# A minibinder interface on a bacterial guanylate cyclase domain-containing protein

A phenylalanine on a target helix sat in the middle of this site, in a nonpolar patch bordered by loops and acidic side chains. The target was a bacterial guanylate cyclase domain-containing protein, and the binder a 66-residue minibinder with three helices.

Target sequence: MAHYIHFRDPTSMAIEEKLKGIPKCPGTCFFIDVINSTDIKYKTELEDWGKRLNNTFNFISFLNDFPENVVKGIGDELMLFIPDEDLFSKTAYNNYFGLIEEIYATIDNLVNYPLENTFLNCKVSIHYCTEVYNITFFEHANDYYGKDIDLTARLMSKAKANRIVMSEKFYTKVQNDMIDMNIRLENTALAKISSVYMEDFKGVPWPTEFRYIDIESL

Starting binder: MSRPRRRRVERNRADGGGDLRAQEAFILWVIDLIEAQPDANSPRGQKRLRFARRKLRNVRALQALL

Backbone model:
Amino acid sequence: MAHYIHFRDPTSMAIEEKLKGIPKCPGTCFFIDVINSTDIKYKTELEDWGKRLNNTFNFISFLNDFPENVVKGIGDELMLFIPDEDLFSKTAYNNYFGLIEEIYATIDNLVNYPLENTFLNCKVSIHYCTEVYNITFFEHANDYYGKDIDLTARLMSKAKANRIVMSEKFYTKVQNDMIDMNIRLENTALAKISSVYMEDFKGVPWPTEFRYIDIESL
Amino acid sequence: MSRPRRRRVERNRADGGGDLRAQEAFILWVIDLIEAQPDANSPRGQKRLRFARRKLRNVRALQALL
Repeated sequence: MAHYIHFRDPTSMAIEEKLKGIPKCPGTCFFIDVINSTDIKYKTELEDWGKRLNNTFNFISFLNDFPENVVKGIGDELMLFIPDEDLFSKTAYNNYFGLIEEIYATIDNLVNYPLENTFLNCKVSIHYCTEVYNITFFEHANDYYGKDIDLTARLMSKAKANRIVMSEKFYTKVQNDMIDMNIRLENTALAKISSVYMEDFKGVPWPTEFRYIDIESL
Repeated sequence: MSRPRRRRVERNRADGGGDLRAQEAFILWVIDLIEAQPDANSPRGQKRLRFARRKLRNVRALQALL
């Protein structure tokens, strides 16, 4: 359960003391954004685009072991956060390599599947977060805040349809798992992952290293 | 069993298994979609089918715990 931050007296020292006691919550953040959702809303009716959104969100939520890790929707985008504790407890996958395989497979199954009116394509940003806190300012809500959440959102600017963008920090976690499992990258679906890029992002004081993998459309 | 899976089992016991039945129906529908494609027998089509069938097995394993 998230730490609920709500103090009616703005001069209360109790809020500072509560905030100082909140531990970091290391884990993996990812956002999944639906492509061209605004365009389809202008071109079709609610029963058409609403059905496609529902199908796409159900595909993401029902086909994966993610339902408990969906934090919230932001428009037509989903925010997910998987604390390390939760990741290592998953049955279908329990490490960062398994996680990226699930995300890849999820997006690959959505890519221009021949029923054009059934699903929407997505783009994804992923980051391994250490500067992140499980706090909320709204009663009964779960949420995550921190520099690494904001960076995950900024990485989305390098995504496009059927692209998964990941920070080098996250990719290093995947790479370490593959080494531990004696898996060679070239023998996996991730063989076509890009080289590393380094760029500045709005509001981030240091350059960020990232990679991406494009999932072929048909 | 992971904490997310335990929570799902507990919720579905309270709901009479409705959420898992809905998930099963959705996955079966996805399998039908995959099998209906011209490329269903291609390596990519078979990979998609294996993914969906694995998810179906997982749902049915959870249903058996109800």

All structures and outcomes here came from computed predictions of the interface, and none from measurement. Each variant was built on the current lead, the best design up to that point, and compared with it. Substitutions always refer to the binder.

## The central patch and helix 1

Phe26Ile replaced a ring on binder helix 2 that lay against target Asn58, Phe59 and Phe62. The variant ranked worse than the starting design. It could not be placed reliably on the target, perhaps because a short, branched side chain covered the two target rings poorly.

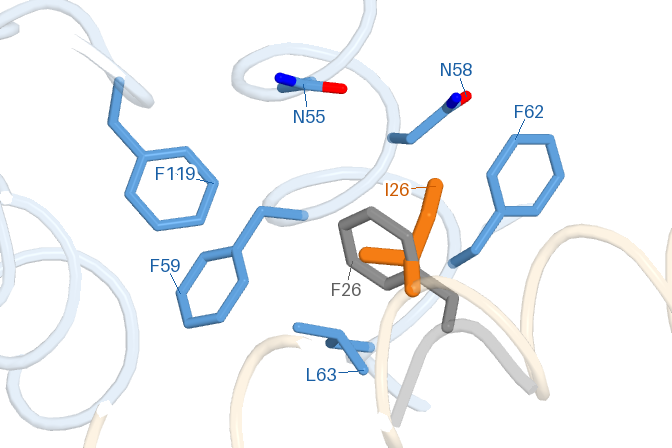
Phe26Ile near target Asn58, Phe59 and Phe62, with the old side chain gray, the new one orange and target residues blue. Here and below, any dashes link polar atoms that lie close in one sampled model; the description keeps to bonds found in a majority of the models.

In helix 1, Arg5Leu removed a salt bridge to target Asp65 and a contact with Thr91. Predicted affinity increased, and this became the current lead. Leu5 had no stable partner, but binder Arg8 now paired with target Asp65, and binder Arg48 with target Asp108. The benefit was probably indirect.

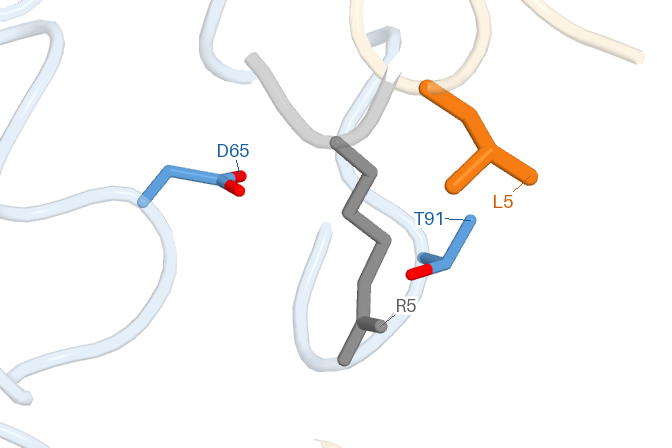
Arg5Leu beside target Asp65 and Thr91.

## The Tyr113 loop and the acidic edges

Ser2Thr/Ile27Tyr/Gln37Leu altered a serine without lasting contacts, a helix 2 isoleucine on target Phe62, and a loop glutamine on target Tyr113 and Pro114. It ranked far worse. Tyr27 only grazed target Phe62 and Asn64, while Leu37 met target Pro114 and Leu115. Tyrosine may have been too bulky, though its effect was not isolated.

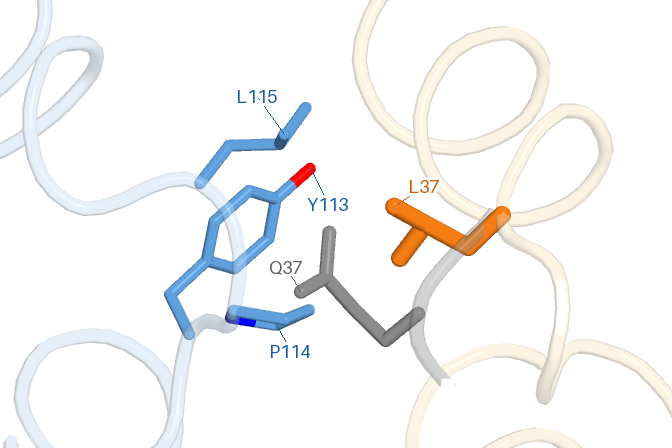
Gln37Leu with target Tyr113, Pro114 and Leu115.

Arg44Ala shortened a helix 3 residue that formed a salt bridge with target Asp108 and a hydrogen bond to the Glu216 backbone. This was predicted to diminish binding sharply. Ala44 found no steady partner, and binder Arg48 also lost hold of target Asp108, suggesting that this lead relied on the two arginines together.

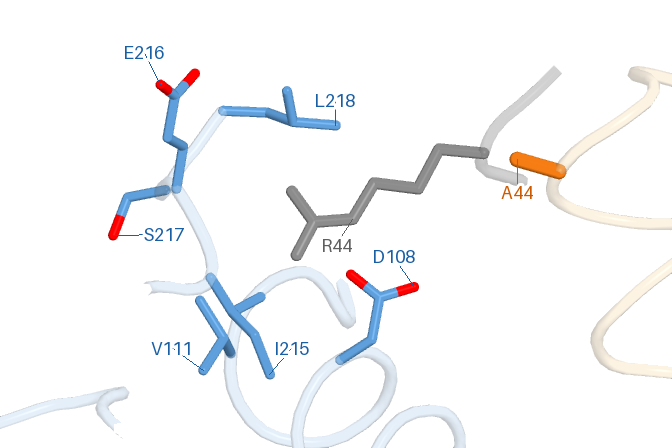
Arg44Ala with target Asp108, Glu216 and Leu218.

Pro4Arg/Leu28Ala/Gln37Glu changed a proline resting on target Ser89, a leucine outside the interface, and the glutamine on target Tyr113 and Pro114. The combination underperformed in silico. Arg4 gained a salt bridge to target Glu68, but Glu37 kept only target Pro114, and the bridge from binder Arg48 to target Asp108 disappeared. Those losses may have outweighed the gain.

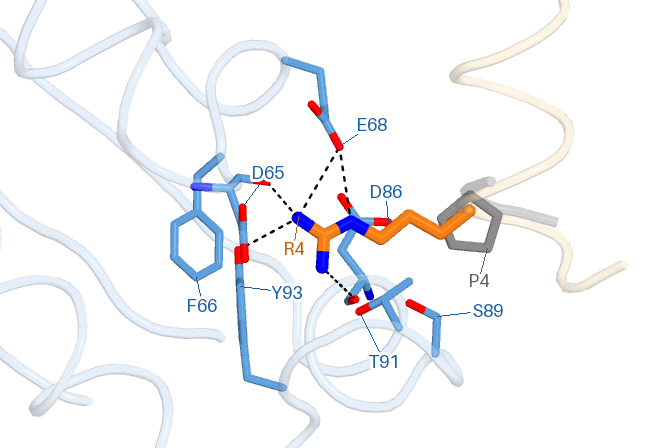
Pro4Arg near target Glu68, Asp86 and Ser89.

## Helix 3 and the nonpolar surface

Asp19Met/Arg48Phe/Lys55Ala removed three charges. Asp19 had no regular partner, Arg48 engaged target Asp108, Asn109 and Val111, and Lys55 bonded to target Glu102 and the Phe62 backbone. The variant ranked better and was carried forward. In a shifted pose, Phe48 lay against target Phe59, Asn109, Tyr113 and Leu115, Met19 reached target Pro67 and Glu68, and Ala55 met target Leu63. Burying more nonpolar surface was a plausible shared cause.

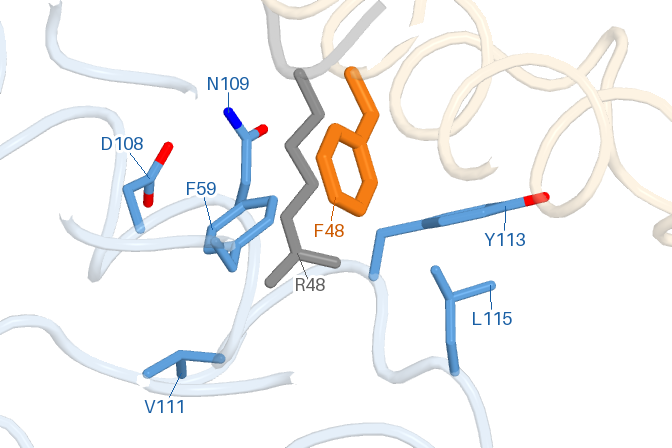
Arg48Phe among target Phe59, Asp108, Asn109, Tyr113 and Leu115.

Leu5Lys/Gln37Phe/Phe48His replaced a leucine brushing target Ser89, the glutamine now on target Tyr113 and Leu115, and the new ring beside target Phe59. Predicted affinity decreased steeply, and no dependable pose emerged. The more polar histidine may have suited this surface poorly, but either companion substitution could have contributed.

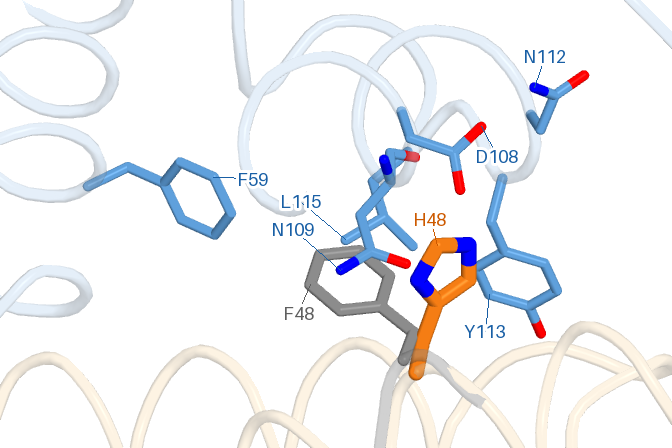
Phe48His laid onto the earlier design's pose, near target Phe59, Asn109 and Tyr113.

Ile27Val/Val30Ala/Lys47Glu trimmed the helix 2 residues on target Leu63 and Phe59, respectively, and reversed a charge paired with target Asp108. It ranked worse. All three new side chains made only glancing contact, so looser packing and the missing salt bridge were both likely costs.

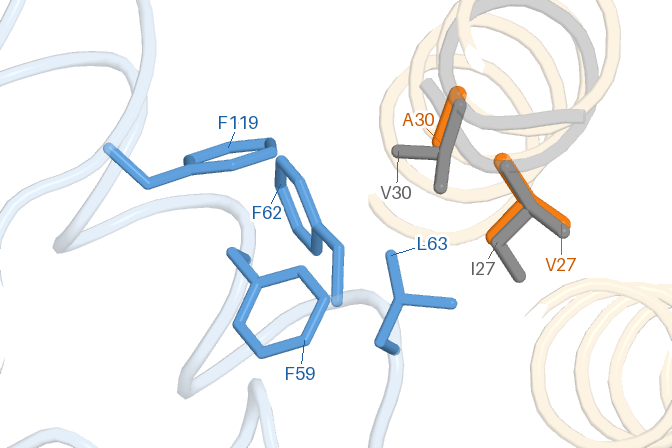
Ile27Val and Val30Ala facing target Phe59, Phe62, Leu63 and Phe119.

Arg11Ile/Ile27Gln/Phe48Tyr changed an arginine lightly touching target Glu68 and Asp86, the isoleucine on target Leu63, and the ring contacting target Phe59 and Tyr113. The variant underperformed badly in silico. With no trustworthy pose, contacts could not explain why, although burying polar groups at binder positions 27 and 48 might have been costly.

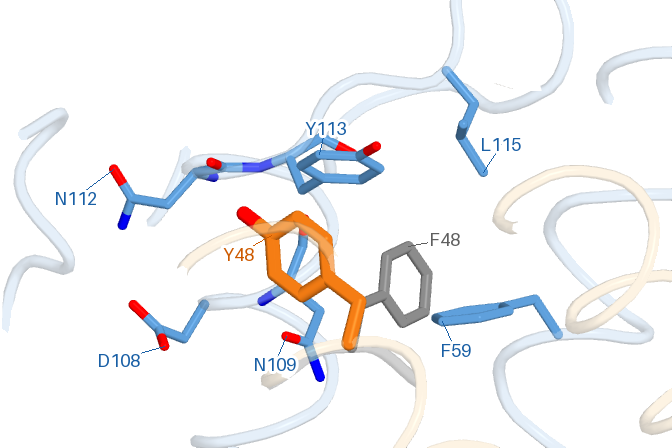
Phe48Tyr superimposed on the earlier design's pose, with target Phe59, Tyr113 and Leu115.

## Helix 2 and its flanking contacts

Ile34Val took one carbon from a helix 2 residue that skimmed target Tyr113 and Leu115. The ranking was essentially unchanged, and the current lead stayed. Val34 settled against target Tyr113, while binder Asp39 lost a backbone hydrogen bond to that residue, possibly an even trade.

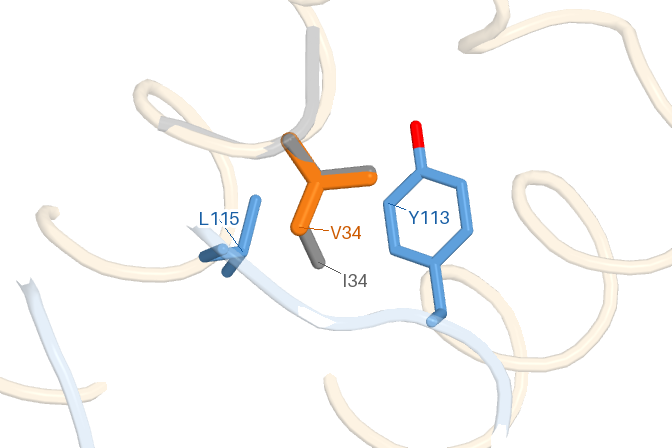
Ile34Val next to target Tyr113 and Leu115.

Arg8Asp/Trp29Ser/Ile34Asn altered that same isoleucine, an arginine bridging to target Asp65 and Glu68, and a tryptophan covering target Asn55, Thr118 and Phe119. A large decrease in predicted affinity followed. The pose moved, Asp8 sat near the like charge of target Asp65, and Ser29 made no lasting contact. A hydrogen bond from Asn34 to target Tyr113 apparently could not offset the repulsion and lost packing.

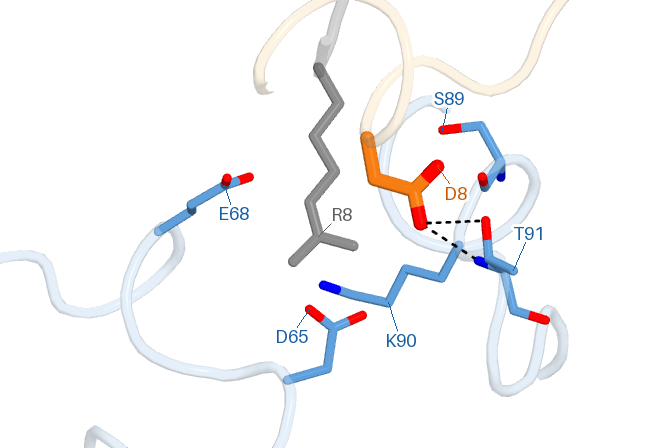
Arg8Asp with target Asp65, Glu68, Lys90 and Thr91.

Phe26Ser/Arg44Trp/Phe48Ile exchanged two rings that both touched target Phe59, along with the arginine bonded to target Asp108 and Asn109. It ranked far worse, and its placement was uncertain. Stripping so much cover from the central patch was a likely cause, in keeping with Phe26Ile.

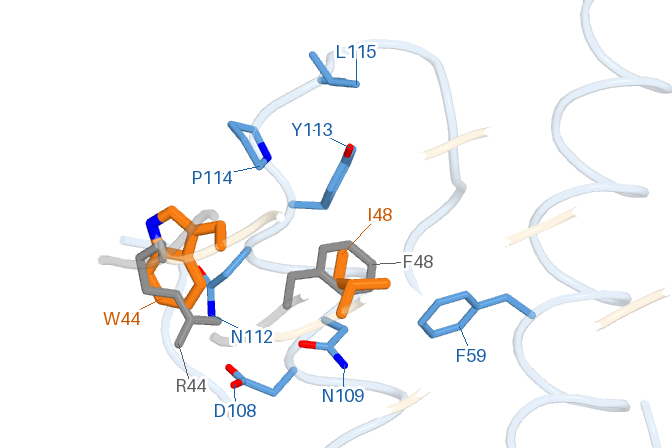
Arg44Trp and Phe48Ile near target Phe59, Asp108, Asn109 and Tyr113.

## Between target Asn109 and Tyr113

Gln37Arg/Arg44Ala/Phe48Met replaced the glutamine and phenylalanine that shared target Tyr113 and Leu115, plus the arginine on target Asp108. Predicted binding held about level, so the variant was not kept. Arg37 hydrogen-bonded to target Tyr113, Ala44 rested on the same residue, and Met48 fitted against target Phe59, Asn109 and Tyr113. Arg44Ala had been very costly alone in an earlier lead, so the need for arginine probably depended on its neighbors, including whether position 48 was nonpolar.

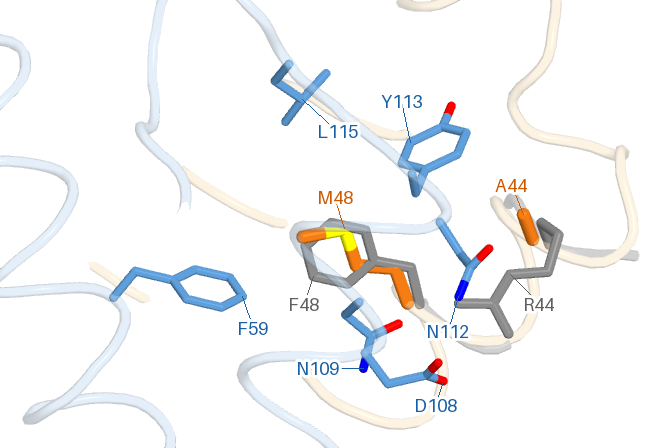
Phe48Met and Arg44Ala with target Phe59, Asp108, Asn109 and Tyr113.

Ile34Val/Arg44Ala/Phe48Met made the same helix 3 substitutions, left Gln37 alone, and shortened the isoleucine at the edge of target Tyr113 and Leu115. It outperformed the current lead in silico and replaced it. Val34, Ala44 and Met48 all contacted target Tyr113, and binder Phe51 gained target Phe59 and Thr106, as in the preceding variant. Since Ile34Val had been neutral alone, the gain may have come from a joint fit around the tyrosine, from retaining Gln37, or both.

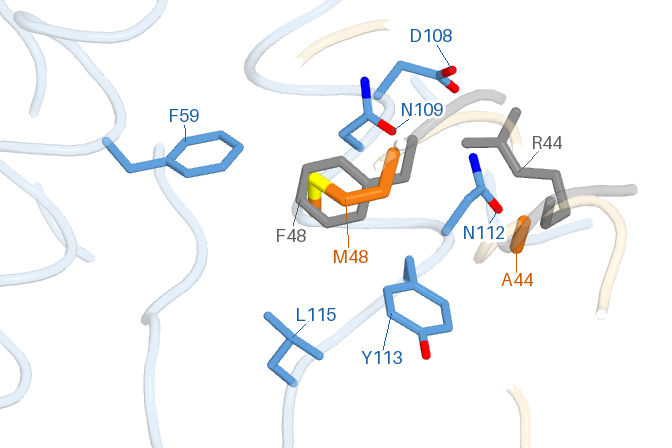
Phe48Met and Arg44Ala beside target Phe59, Asn109, Tyr113 and Leu115.

## Around target Phe62 and Leu63

Gln23Ile changed a helix 2 residue that touched target Phe62 and Pro67 and hydrogen-bonded to the Phe62 backbone. The substitution was predicted to diminish binding. Ile23 kept both packing partners but could not form the hydrogen bond, which probably explained the loss.

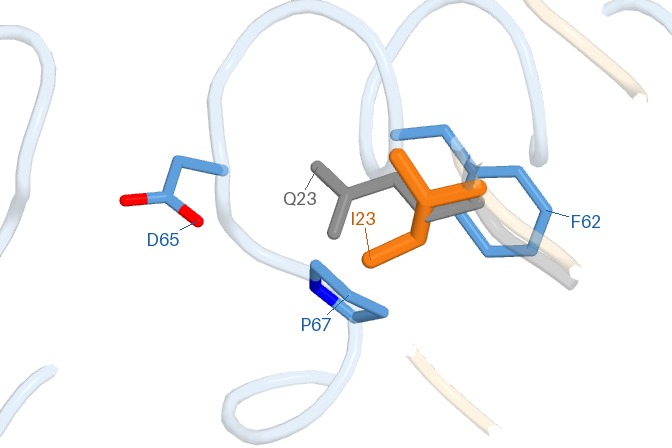
Gln23Ile with target Phe62, Asp65 and Pro67.

Phe26Tyr/Phe51Ile/Ala55Gly altered three residues touching target Leu63, with both rings also on target Phe59 and Phe51 extending to target Ala105, Thr106 and Asn109. This variant ranked far worse. Tyr26 added hydrogen bonds to the target backbone at Asn55 and Phe59, but Ile51 scarcely reached the surface and Gly55 lost contact. Thinner packing and a helix loosened by glycine were possible causes.

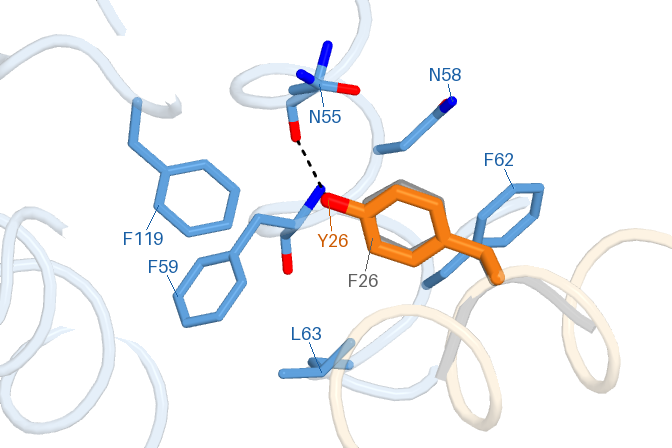
Phe26Tyr among target Asn55, Phe59, Phe62 and Leu63.

## The whole interface

The best design carried Arg5Leu/Asp19Met/Ile34Val/Arg44Ala/Arg48Met/Lys55Ala. It ranked far better than the start and had a confidently predicted interface.

Final binder: MSRPLRRRVERNRADGGGMLRAQEAFILWVIDLVEAQPDANSPAGQKMLRFARRALRNVRALQALL

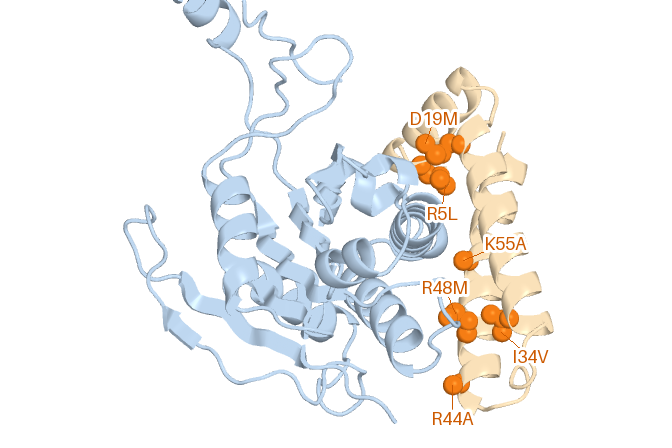
The final complex, with the target pale blue, the binder pale orange and side chains that differ from the start as orange spheres.

The predictions favored a broad nonpolar center. Binder Phe26 and Phe51 covered target Phe59 and Leu63, supported by Ile27, Val30 and Ala55, while Trp29 covered target Thr118 and Phe119. Of these, only Phe26 was tested alone. Near target Tyr113, they favored methionine or phenylalanine at binder position 48, with the best result from Met48 alongside the small Val34 and Ala44.

At the rim, the preferred design kept a hydrogen bond from binder Gln23 to the target backbone. It also matched acidic target residues with positive charge: binder Arg7, Arg8 and Arg11 faced target Asp65, Glu68, Glu85 and Asp86, while binder Lys47 and Arg54 paired with target Asp108 and Glu102.

The predictions disfavored variants that shrank the central rings at 26, 29 or 51, put polar side chains at 27, used histidine or tyrosine at 48, or placed acids at 8 or 47. Most of that evidence came from combined substitutions.